# A minibinder against a helical site on an LPP20-like protein

A phenylalanine near the start of a target helix is the landmark of this site, with charged and polar residues around it and a second helix alongside. The target is a lipoprotein LPP20-like domain-containing protein from Nautiliaceae, possibly one domain of it, and the binder has 63 residues. All structures and binding effects here are computed, and none is measured.

Target sequence: MKKIILATGIALLFLGCSSKEAPKPTTPQVSGECVIQNTEAPKWVCTGGDIKDYVTAVGSAKPTPLGFSFQRSEAMAIARDEIAKQLQIKVKNMFKNYMATTGANTDSVEKATQYVSKQLAKQTLIGSKQLNMWIAPDKTLYVLVGVPLNAQKAKEVIKSSLHNQEALWQQIQADKAQKELDKEIEKEFGN

Starting binder: NDLFEKFKQFIDPEDFEDIKEVYEEHKDKPEIKEFFKRPIDDDPFTIFRHFIEFLRILMKLAQ

Backbone model:
Amino acid sequence: MKKIILATGIALLFLGCSSKEAPKPTTPQVSGECVIQNTEAPKWVCTGGDIKDYVTAVGSAKPTPLGFSFQRSEAMAIARDEIAKQLQIKVKNMFKNYMATTGANTDSVEKATQYVSKQLAKQTLIGSKQLNMWIAPDKTLYVLVGVPLNAQKAKEVIKSSLHNQEALWQQIQADKAQKELDKEIEKEFGN
Amino acid sequence: NDLFEKFKQFIDPEDFEDIKEVYEEHKDKPEIKEFFKRPIDDDPFTIFRHFIEFLRILMKLAQ
């Protein structure tokens, strides 16, 4: 009975697994063709793009009776949200490694991580633009969205943001701490 | 409405007038009036999340 329930739970789990198949079967293990609905799509639709000095993401939206401007606004919003998530991960990783290397105070680093993530993602929400577009056979719109952001620009925004986080800013005034911060920024935002 | 004006920052200029027209057509519907009762926060992330929800409410009403 409980093992049958576990098997039923596995069946429910496989239904959840079927739901977890959201990025399959065209999952980006694709080293060759990008195929959507038996149609060859531009490679960036499957890969999310790879544009020097940009952070990019793909957004999509189904057609709507409200018209194309609405469809595009939804697709753009989804892509912008994905870029913001990417930036949050990058900032978290750089500060985690910075803290591990320098021994910086955990509470200060966490506060800086949250504040810097918010400032970088704000730049994305207002500074990103459509770079490309493709319409699938079922009229689903795909957009490639990007924000110009490289290691140099990231250093400018991050350091400017840290001036407002005075406790951590004082800790990073030492020459060695500055070099470690620059190294971690280069790792996450460098091409 | 003050919240709708804050959405403009997330709408590409070539799309704004079309989206505004749809908003004006629907603004008196109960679902839209209820949506705009929420507190206004100046945080861009909060406004952006409201914008996404606004688009989805309108798409649902148009079906």

The landmark is target Phe70, initially covered by binder helices 2 and 4. Acidic residues on helix 2 meet target Ser69 and Arg72, while the start of helix 4 reaches target Lys122 and Leu125. Every swap is in the binder, and each trial is compared with the parent sequence, the best design up to that point.

## Helix 4 and its surroundings

Trial 1, p.Asp43Leu + p.Ala62Leu, gives a poorer predicted binder. Leucine at loop position 43 cannot keep the aspartate's salt bridge to target Lys118, and the larger side chain at the end of helix 4 finds no partner beyond target Leu66. The lost charge pair may matter, but the swaps are not separated.

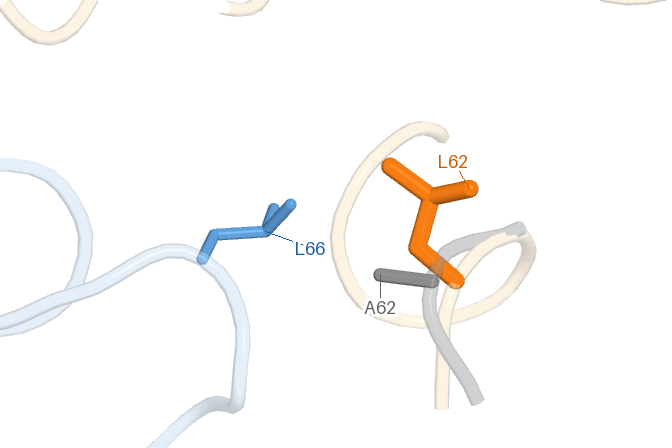
The p.Ala62Leu swap beside target Leu66, with the old side chain gray, the new one orange and target residues blue. The close-ups each come from a single predicted structure, whose polar contacts are dashed; the text counts only contacts that most of the models share.

In trial 2, p.Lys8Arg scores level with the parent sequence. This helix 1 position keeps its positive charge, and neither side chain makes lasting contact with the target.

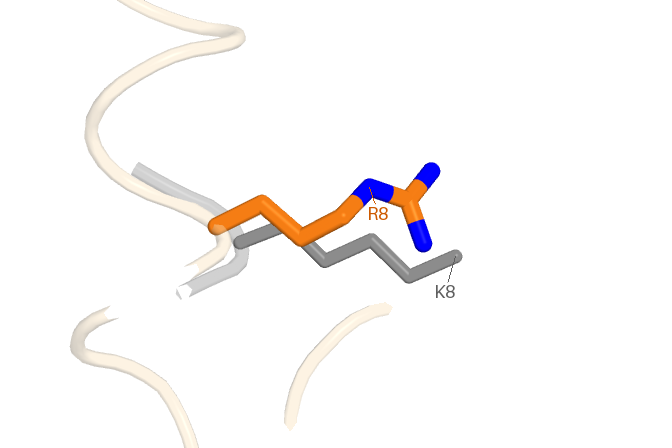
The p.Lys8Arg swap, with no target residue near enough to draw.

Trial 3, p.Leu55Val, is predicted to destabilize the complex. Leucine on helix 4 rests against target Phe70, Ser73 and Glu74, whereas valine no longer reaches Ser73. The shorter, beta-branched side chain probably fills this space less well.

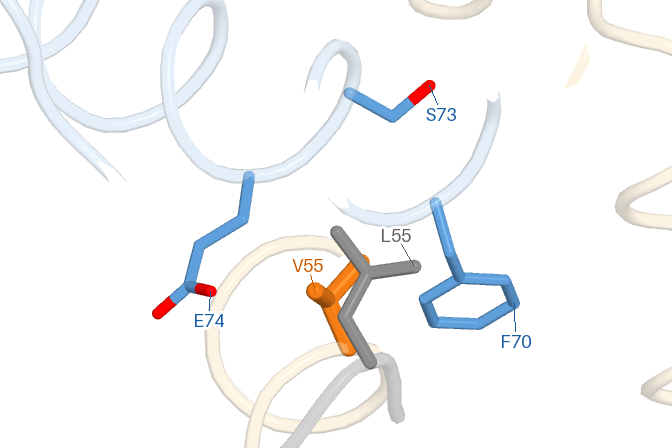
The p.Leu55Val swap with target Phe70, Ser73 and Glu74.

Trial 4, p.Phe45His + p.Leu58Trp + p.Met59Gln, leaves predicted binding about unchanged. Along helix 4, His45 only grazes target Ala121 and Leu125, and Gln59 gives up the methionine's packing against target Phe70 and Glu74. Trp58 covers target Leu66 as well as Phe70, while binder Val22 loses Leu66. Gains and losses may cancel, and the parent sequence stays.

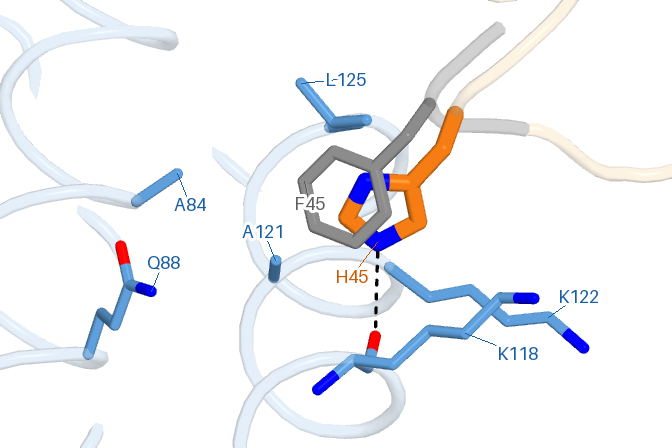
The p.Phe45His swap among target Lys118, Ala121, Lys122 and Leu125.

Trial 5, p.Val22Leu + p.Pro44Phe + p.Phe45Ile, scores far below the parent sequence. The original residues contact target Leu66 and Phe70 (Val22, helix 2), Lys122 (Pro44), and Ala121 and Leu125 (Phe45). The variant cannot be placed reliably on the target, so crowding by the larger side chains at 22 and 44 is only a guess.

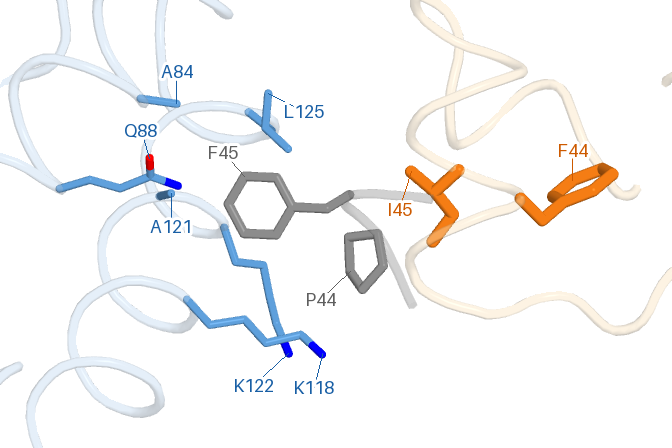
The p.Pro44Phe and p.Phe45Ile swaps near target Ala121, Lys122 and Leu125, with the variant laid onto the earlier pose.

Trial 6, p.Pro44Lys + p.Phe45Val + p.Ile52Leu, yields a better predicted binder and becomes the parent sequence. Lys44 lies against target Ile126 where proline met Lys122, and Val45 makes only light contact. Where Ile52 brushed target Ala77, leucine settles against both Ala77 and Asp81, and binder Phe51 also reaches Ala77. A closer fit in the middle of helix 4 may outweigh the lost aromatic ring, although no single swap can be credited.

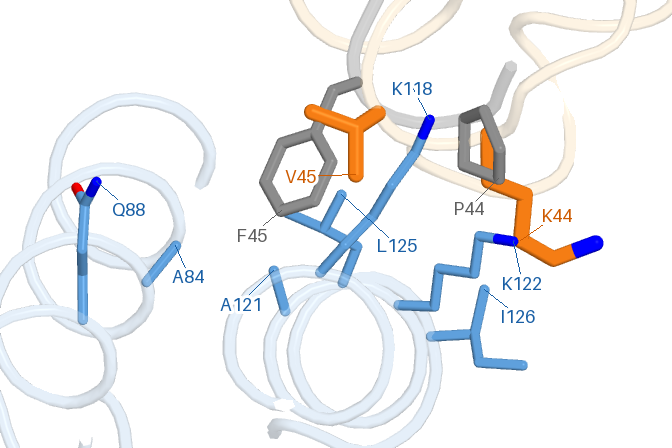
The p.Pro44Lys and p.Phe45Val swaps with target Ala121, Lys122, Leu125 and Ile126.

## Helix 2 and the flanks of helix 4

In trial 7, p.Glu14Phe + p.Val22Ser + p.Leu55Gln is predicted to destabilize the complex. On helix 2, Phe14 forfeits the salt bridge to target Arg72, and Ser22 loses most of the valine's contact with target Leu66 and Phe70. Binder Asp12 also loses its pairing with target Arg80. Gln55 adds hydrogen bonds to target Ser73 and the Glu74 backbone, which apparently do not repay these losses.

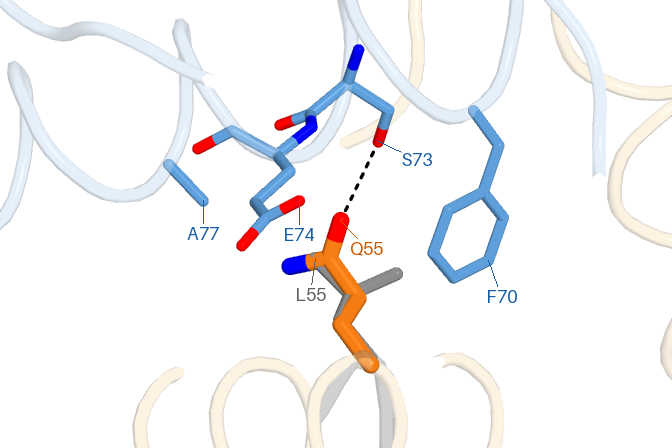
The p.Leu55Gln swap with target Phe70, Ser73, Glu74 and Ala77.

Trial 8, p.Asp43Leu + p.Met59Val, scores about the same as the parent sequence and is not kept. Leu43 abandons salt bridges to target Lys118 and Lys122, and Val59 trades target Glu74 for Leu66 while keeping Phe70. New hydrogen bonds, from binder Asp15 to target Ser73 and binder Thr46 to target Asp81, may compensate. The aspartate at 43 thus appears dispensable in some settings.

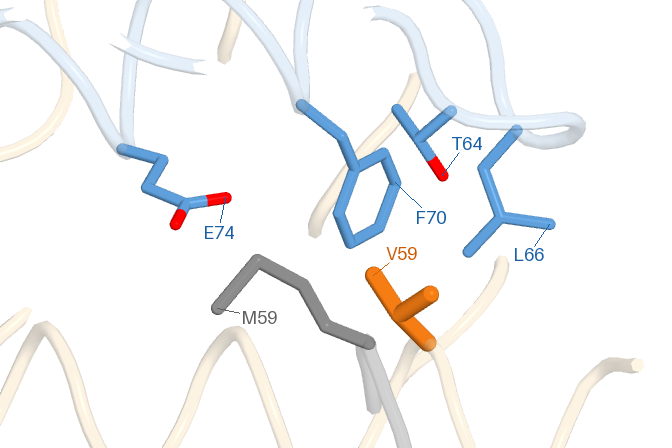
The p.Met59Val swap with target Thr64, Leu66, Phe70 and Glu74.

Trial 9, p.Asp15Tyr, makes a poorer predicted binder. On helix 2, the aspartate hydrogen-bonds to target Ser69 and pairs with Arg72. Tyrosine lies against both, and against target Phe68, but forms neither polar bond. Salt bridges from binder Asp12 and Glu14 also disappear, although binder Arg49 gains one to target Asp81. Extra aromatic contact seems an inadequate substitute for the carboxylate.

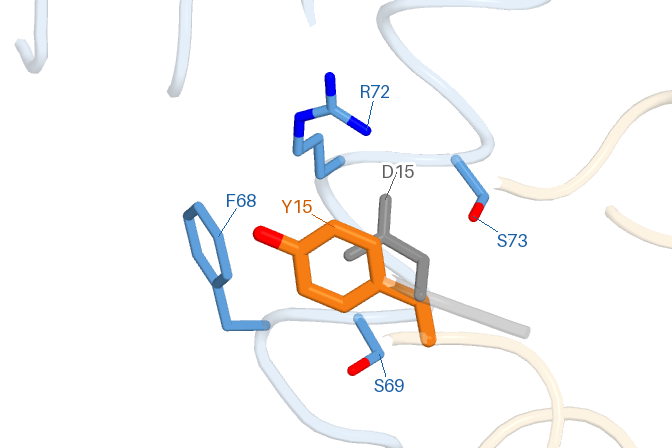
The p.Asp15Tyr swap with target Phe68, Ser69, Arg72 and Ser73.

With p.Lys44Arg, trial 10 scores below the parent sequence. Arginine keeps the charge and the contact with target Ile126 and adds Leu125, while binder Val45 and Phe48 gain packing too. The contacts do not explain the decline.

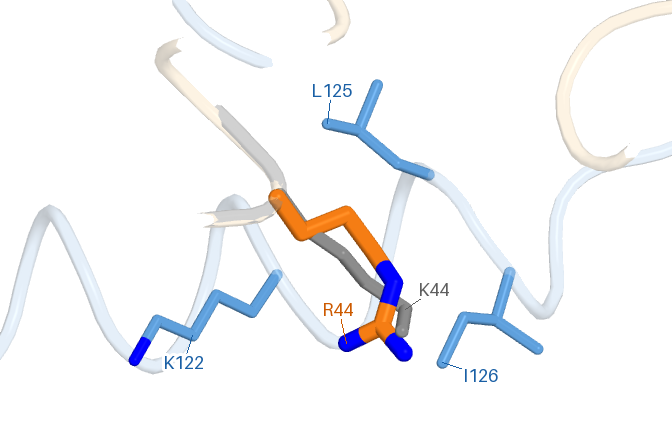
The p.Lys44Arg swap near target Lys122, Leu125 and Ile126, with the old binder laid onto the new pose.

Trial 11, p.Asp15Arg + p.Asp18Gln, is predicted to destabilize the complex severely. Both aspartates hydrogen-bond to target Ser69 in the parent sequence, and Asp15 also pairs with Arg72. No dependable bound structure emerges for the variant. Removing both acids and placing a positive charge opposite target Arg72 plausibly disrupts this polar patch.

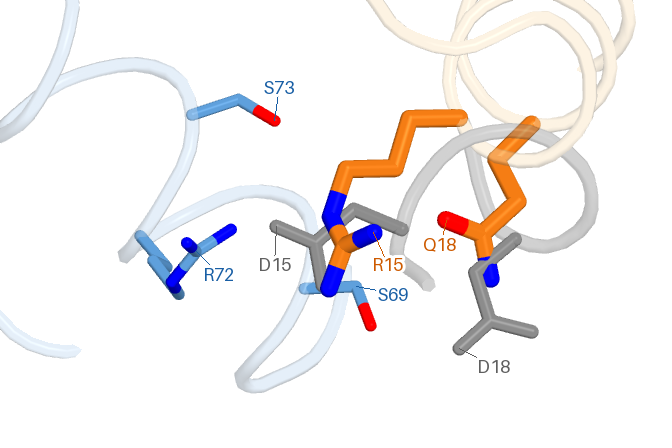
The p.Asp15Arg and p.Asp18Gln swaps with target Ser69, Arg72 and Ser73.

Trial 12, p.Ile11His + p.Asp15Asn + p.Leu58Tyr, produces a far poorer predicted binder, and its position on the target is uncertain. Before the swaps, loop residue Ile11 just reaches target Ser73, and Leu58 rests on target Phe70. Asparagine resembles Asp15 in shape but lacks the charge to pair with target Arg72. That loss fits the other trials at 15, though either accompanying swap could contribute.

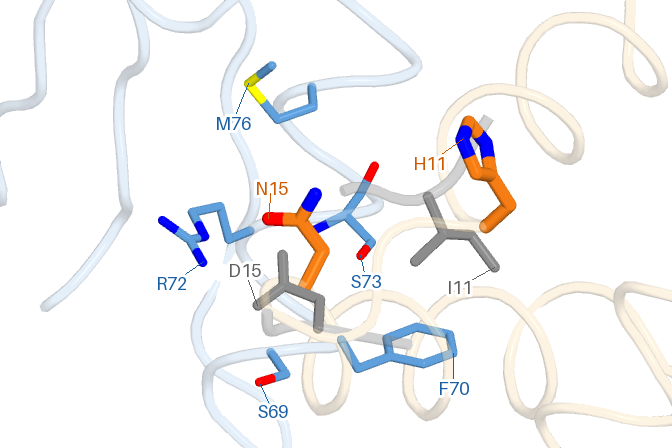
The p.Ile11His and p.Asp15Asn swaps near target Ser69, Arg72, Ser73 and Met76, with the variant laid onto the earlier pose.

## The loop before helix 2 and the Phe70 face

Trial 13, p.Asp12Asn + p.Leu58Met, scores above the parent sequence, and both swaps are carried forward. Loop position 12 exchanges a salt bridge to target Arg80 for a hydrogen bond to Gln130 on a target strand. Met58 keeps the leucine's contact with target Phe70. Binder Phe54, Phe48 and Ile19 gain packing against target Phe70, Arg80 and Ser69, respectively. The benefit may come from this broader fit, with each swap's share unresolved.

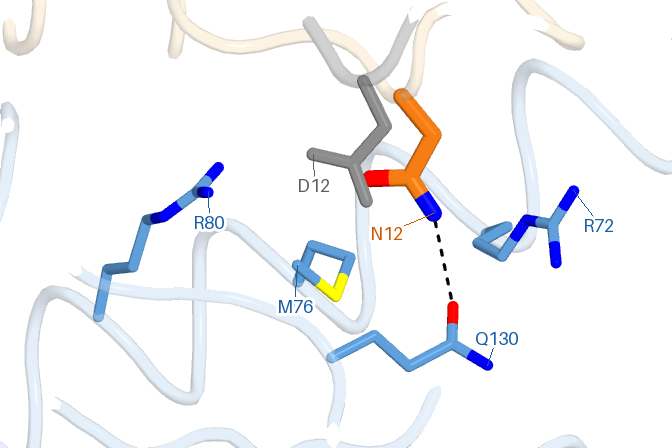
The p.Asp12Asn swap with target Arg72, Met76, Arg80 and Gln130.

In trial 14, p.Met59Arg is predicted to stabilize the complex and joins the parent sequence. Methionine lies against target Thr64, Phe70 and Glu74. Arginine retains Glu74, forms a salt bridge with it and hydrogen-bonds to the backbone of target Lys62. These bonds probably outweigh the reduced packing on Phe70, which binder Val22 and Phe54 also lose. Neither glutamine nor valine, tried here earlier, can supply that charge.

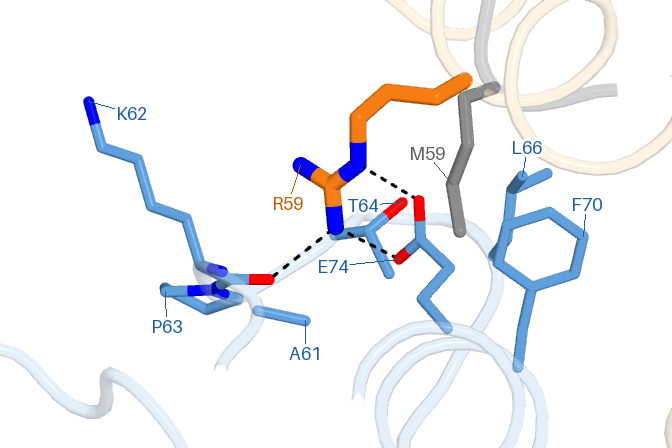
The p.Met59Arg swap with target Lys62, Thr64, Phe70 and Glu74.

Trial 15, p.Ile19Val, neither stabilizes nor destabilizes the predicted complex appreciably, and isoleucine stays. The smaller helix 2 side chain still meets target Ser69 and Phe70, suggesting that the extra carbon adds little. Binder Arg59 loses some packing against target Glu74 without evident cost.

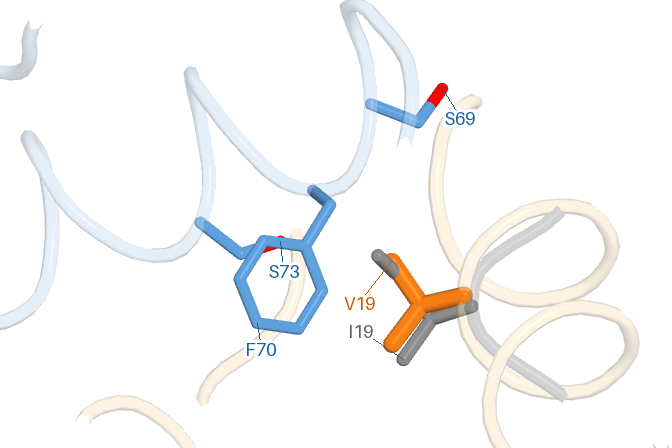
The p.Ile19Val swap with target Ser69, Phe70 and Ser73.

## Around the target's basic residues

Trial 16, p.Asp43Glu + p.Lys44Glu + p.Phe48Asp, gives a poorer predicted binder. Glu43 keeps its charge but not the salt bridges to target Lys118 and Lys122, and Glu44 leaves target Ile126. On helix 4, Phe48 spans target Ala77, Arg80, Asp81 and Leu125, whereas aspartate holds only Arg80, now with a salt bridge. Binder Phe51 loses Ala77 as well. One new charge pair probably cannot replace this much packing, though the swaps are not tested singly.

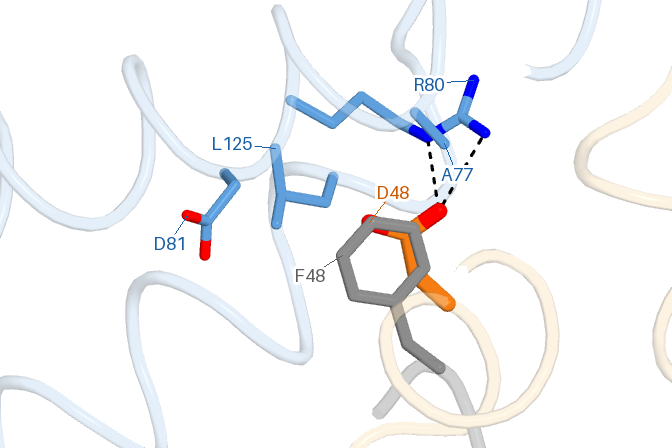
The p.Phe48Asp swap with target Ala77, Arg80, Asp81 and Leu125.

Trial 17, p.Glu14Pro + p.Asp15Glu + p.Ile19Leu, scores on a par with the parent sequence and is not adopted. Pro14 gives up target Arg72, and Leu19 keeps target Phe70 but not Ser69. Glu15 loses the hydrogen bond to Ser69 yet preserves the Arg72 salt bridge. Elsewhere, binder Asn12 loses target Gln130 and binder Arg49 pairs with target Asp81. An acid at 15 may be enough to satisfy Arg72.

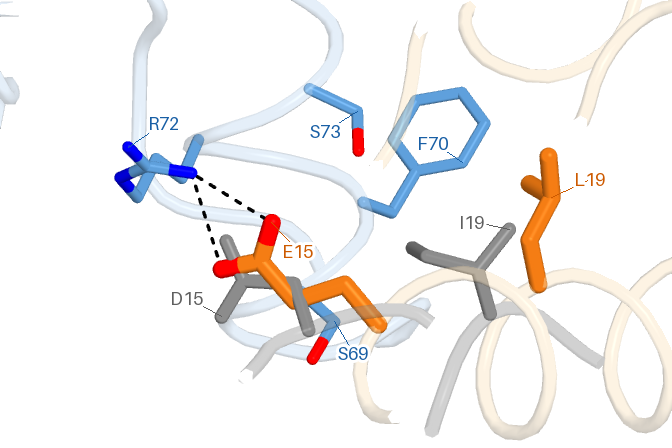
The p.Asp15Glu and p.Ile19Leu swaps with target Ser69, Phe70, Arg72 and Ser73.

## The resulting complex

The best design is the one from trial 14, carrying p.Asp12Asn + p.Pro44Lys + p.Phe45Val + p.Ile52Leu + p.Leu58Met + p.Met59Arg. It is a far better predicted binder than the start, and its interface is modelled with confidence.

Final binder: NDLFEKFKQFINPEDFEDIKEVYEEHKDKPEIKEFFKRPIDDDKVTIFRHFLEFLRIMRKLAQ

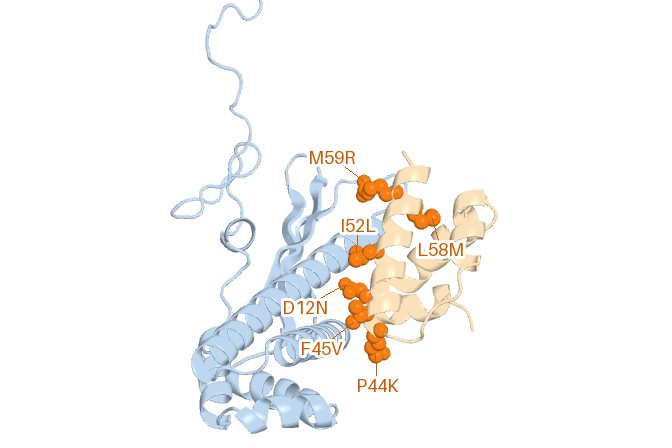
The whole final complex, with the target pale blue, the binder pale orange and side chains that differ from the start as orange spheres.

## What the target favors

The predictions favor nonpolar packing bordered by well-placed charges. Target Phe70 suits aliphatic side chains at binder positions 19, 55 and 58, with leucine preferred to valine at 55 and some latitude at 19. Binder Val22 and Ala62 cover target Leu66. Around target Ala77, the favored design places phenylalanines at 48 and 51 and leucine at 52, while position 45 needs no aromatic ring.

Among the charges, the predictions favor an acid at binder position 15 facing target Arg72, supported by binder Asp18 at target Ser69, and arginine at 59 facing target Glu74. Lysine is preferred to arginine at 44. The acids at 14 and 43 appear more negotiable, and the neutral Asn12 reaches target Gln130.

The main things to avoid are a neutral or positive residue at 15 and, on less direct evidence, trading the packing at 22, 48 or 55 for small or polar side chains. Added contacts alone do not ensure a better predicted binder.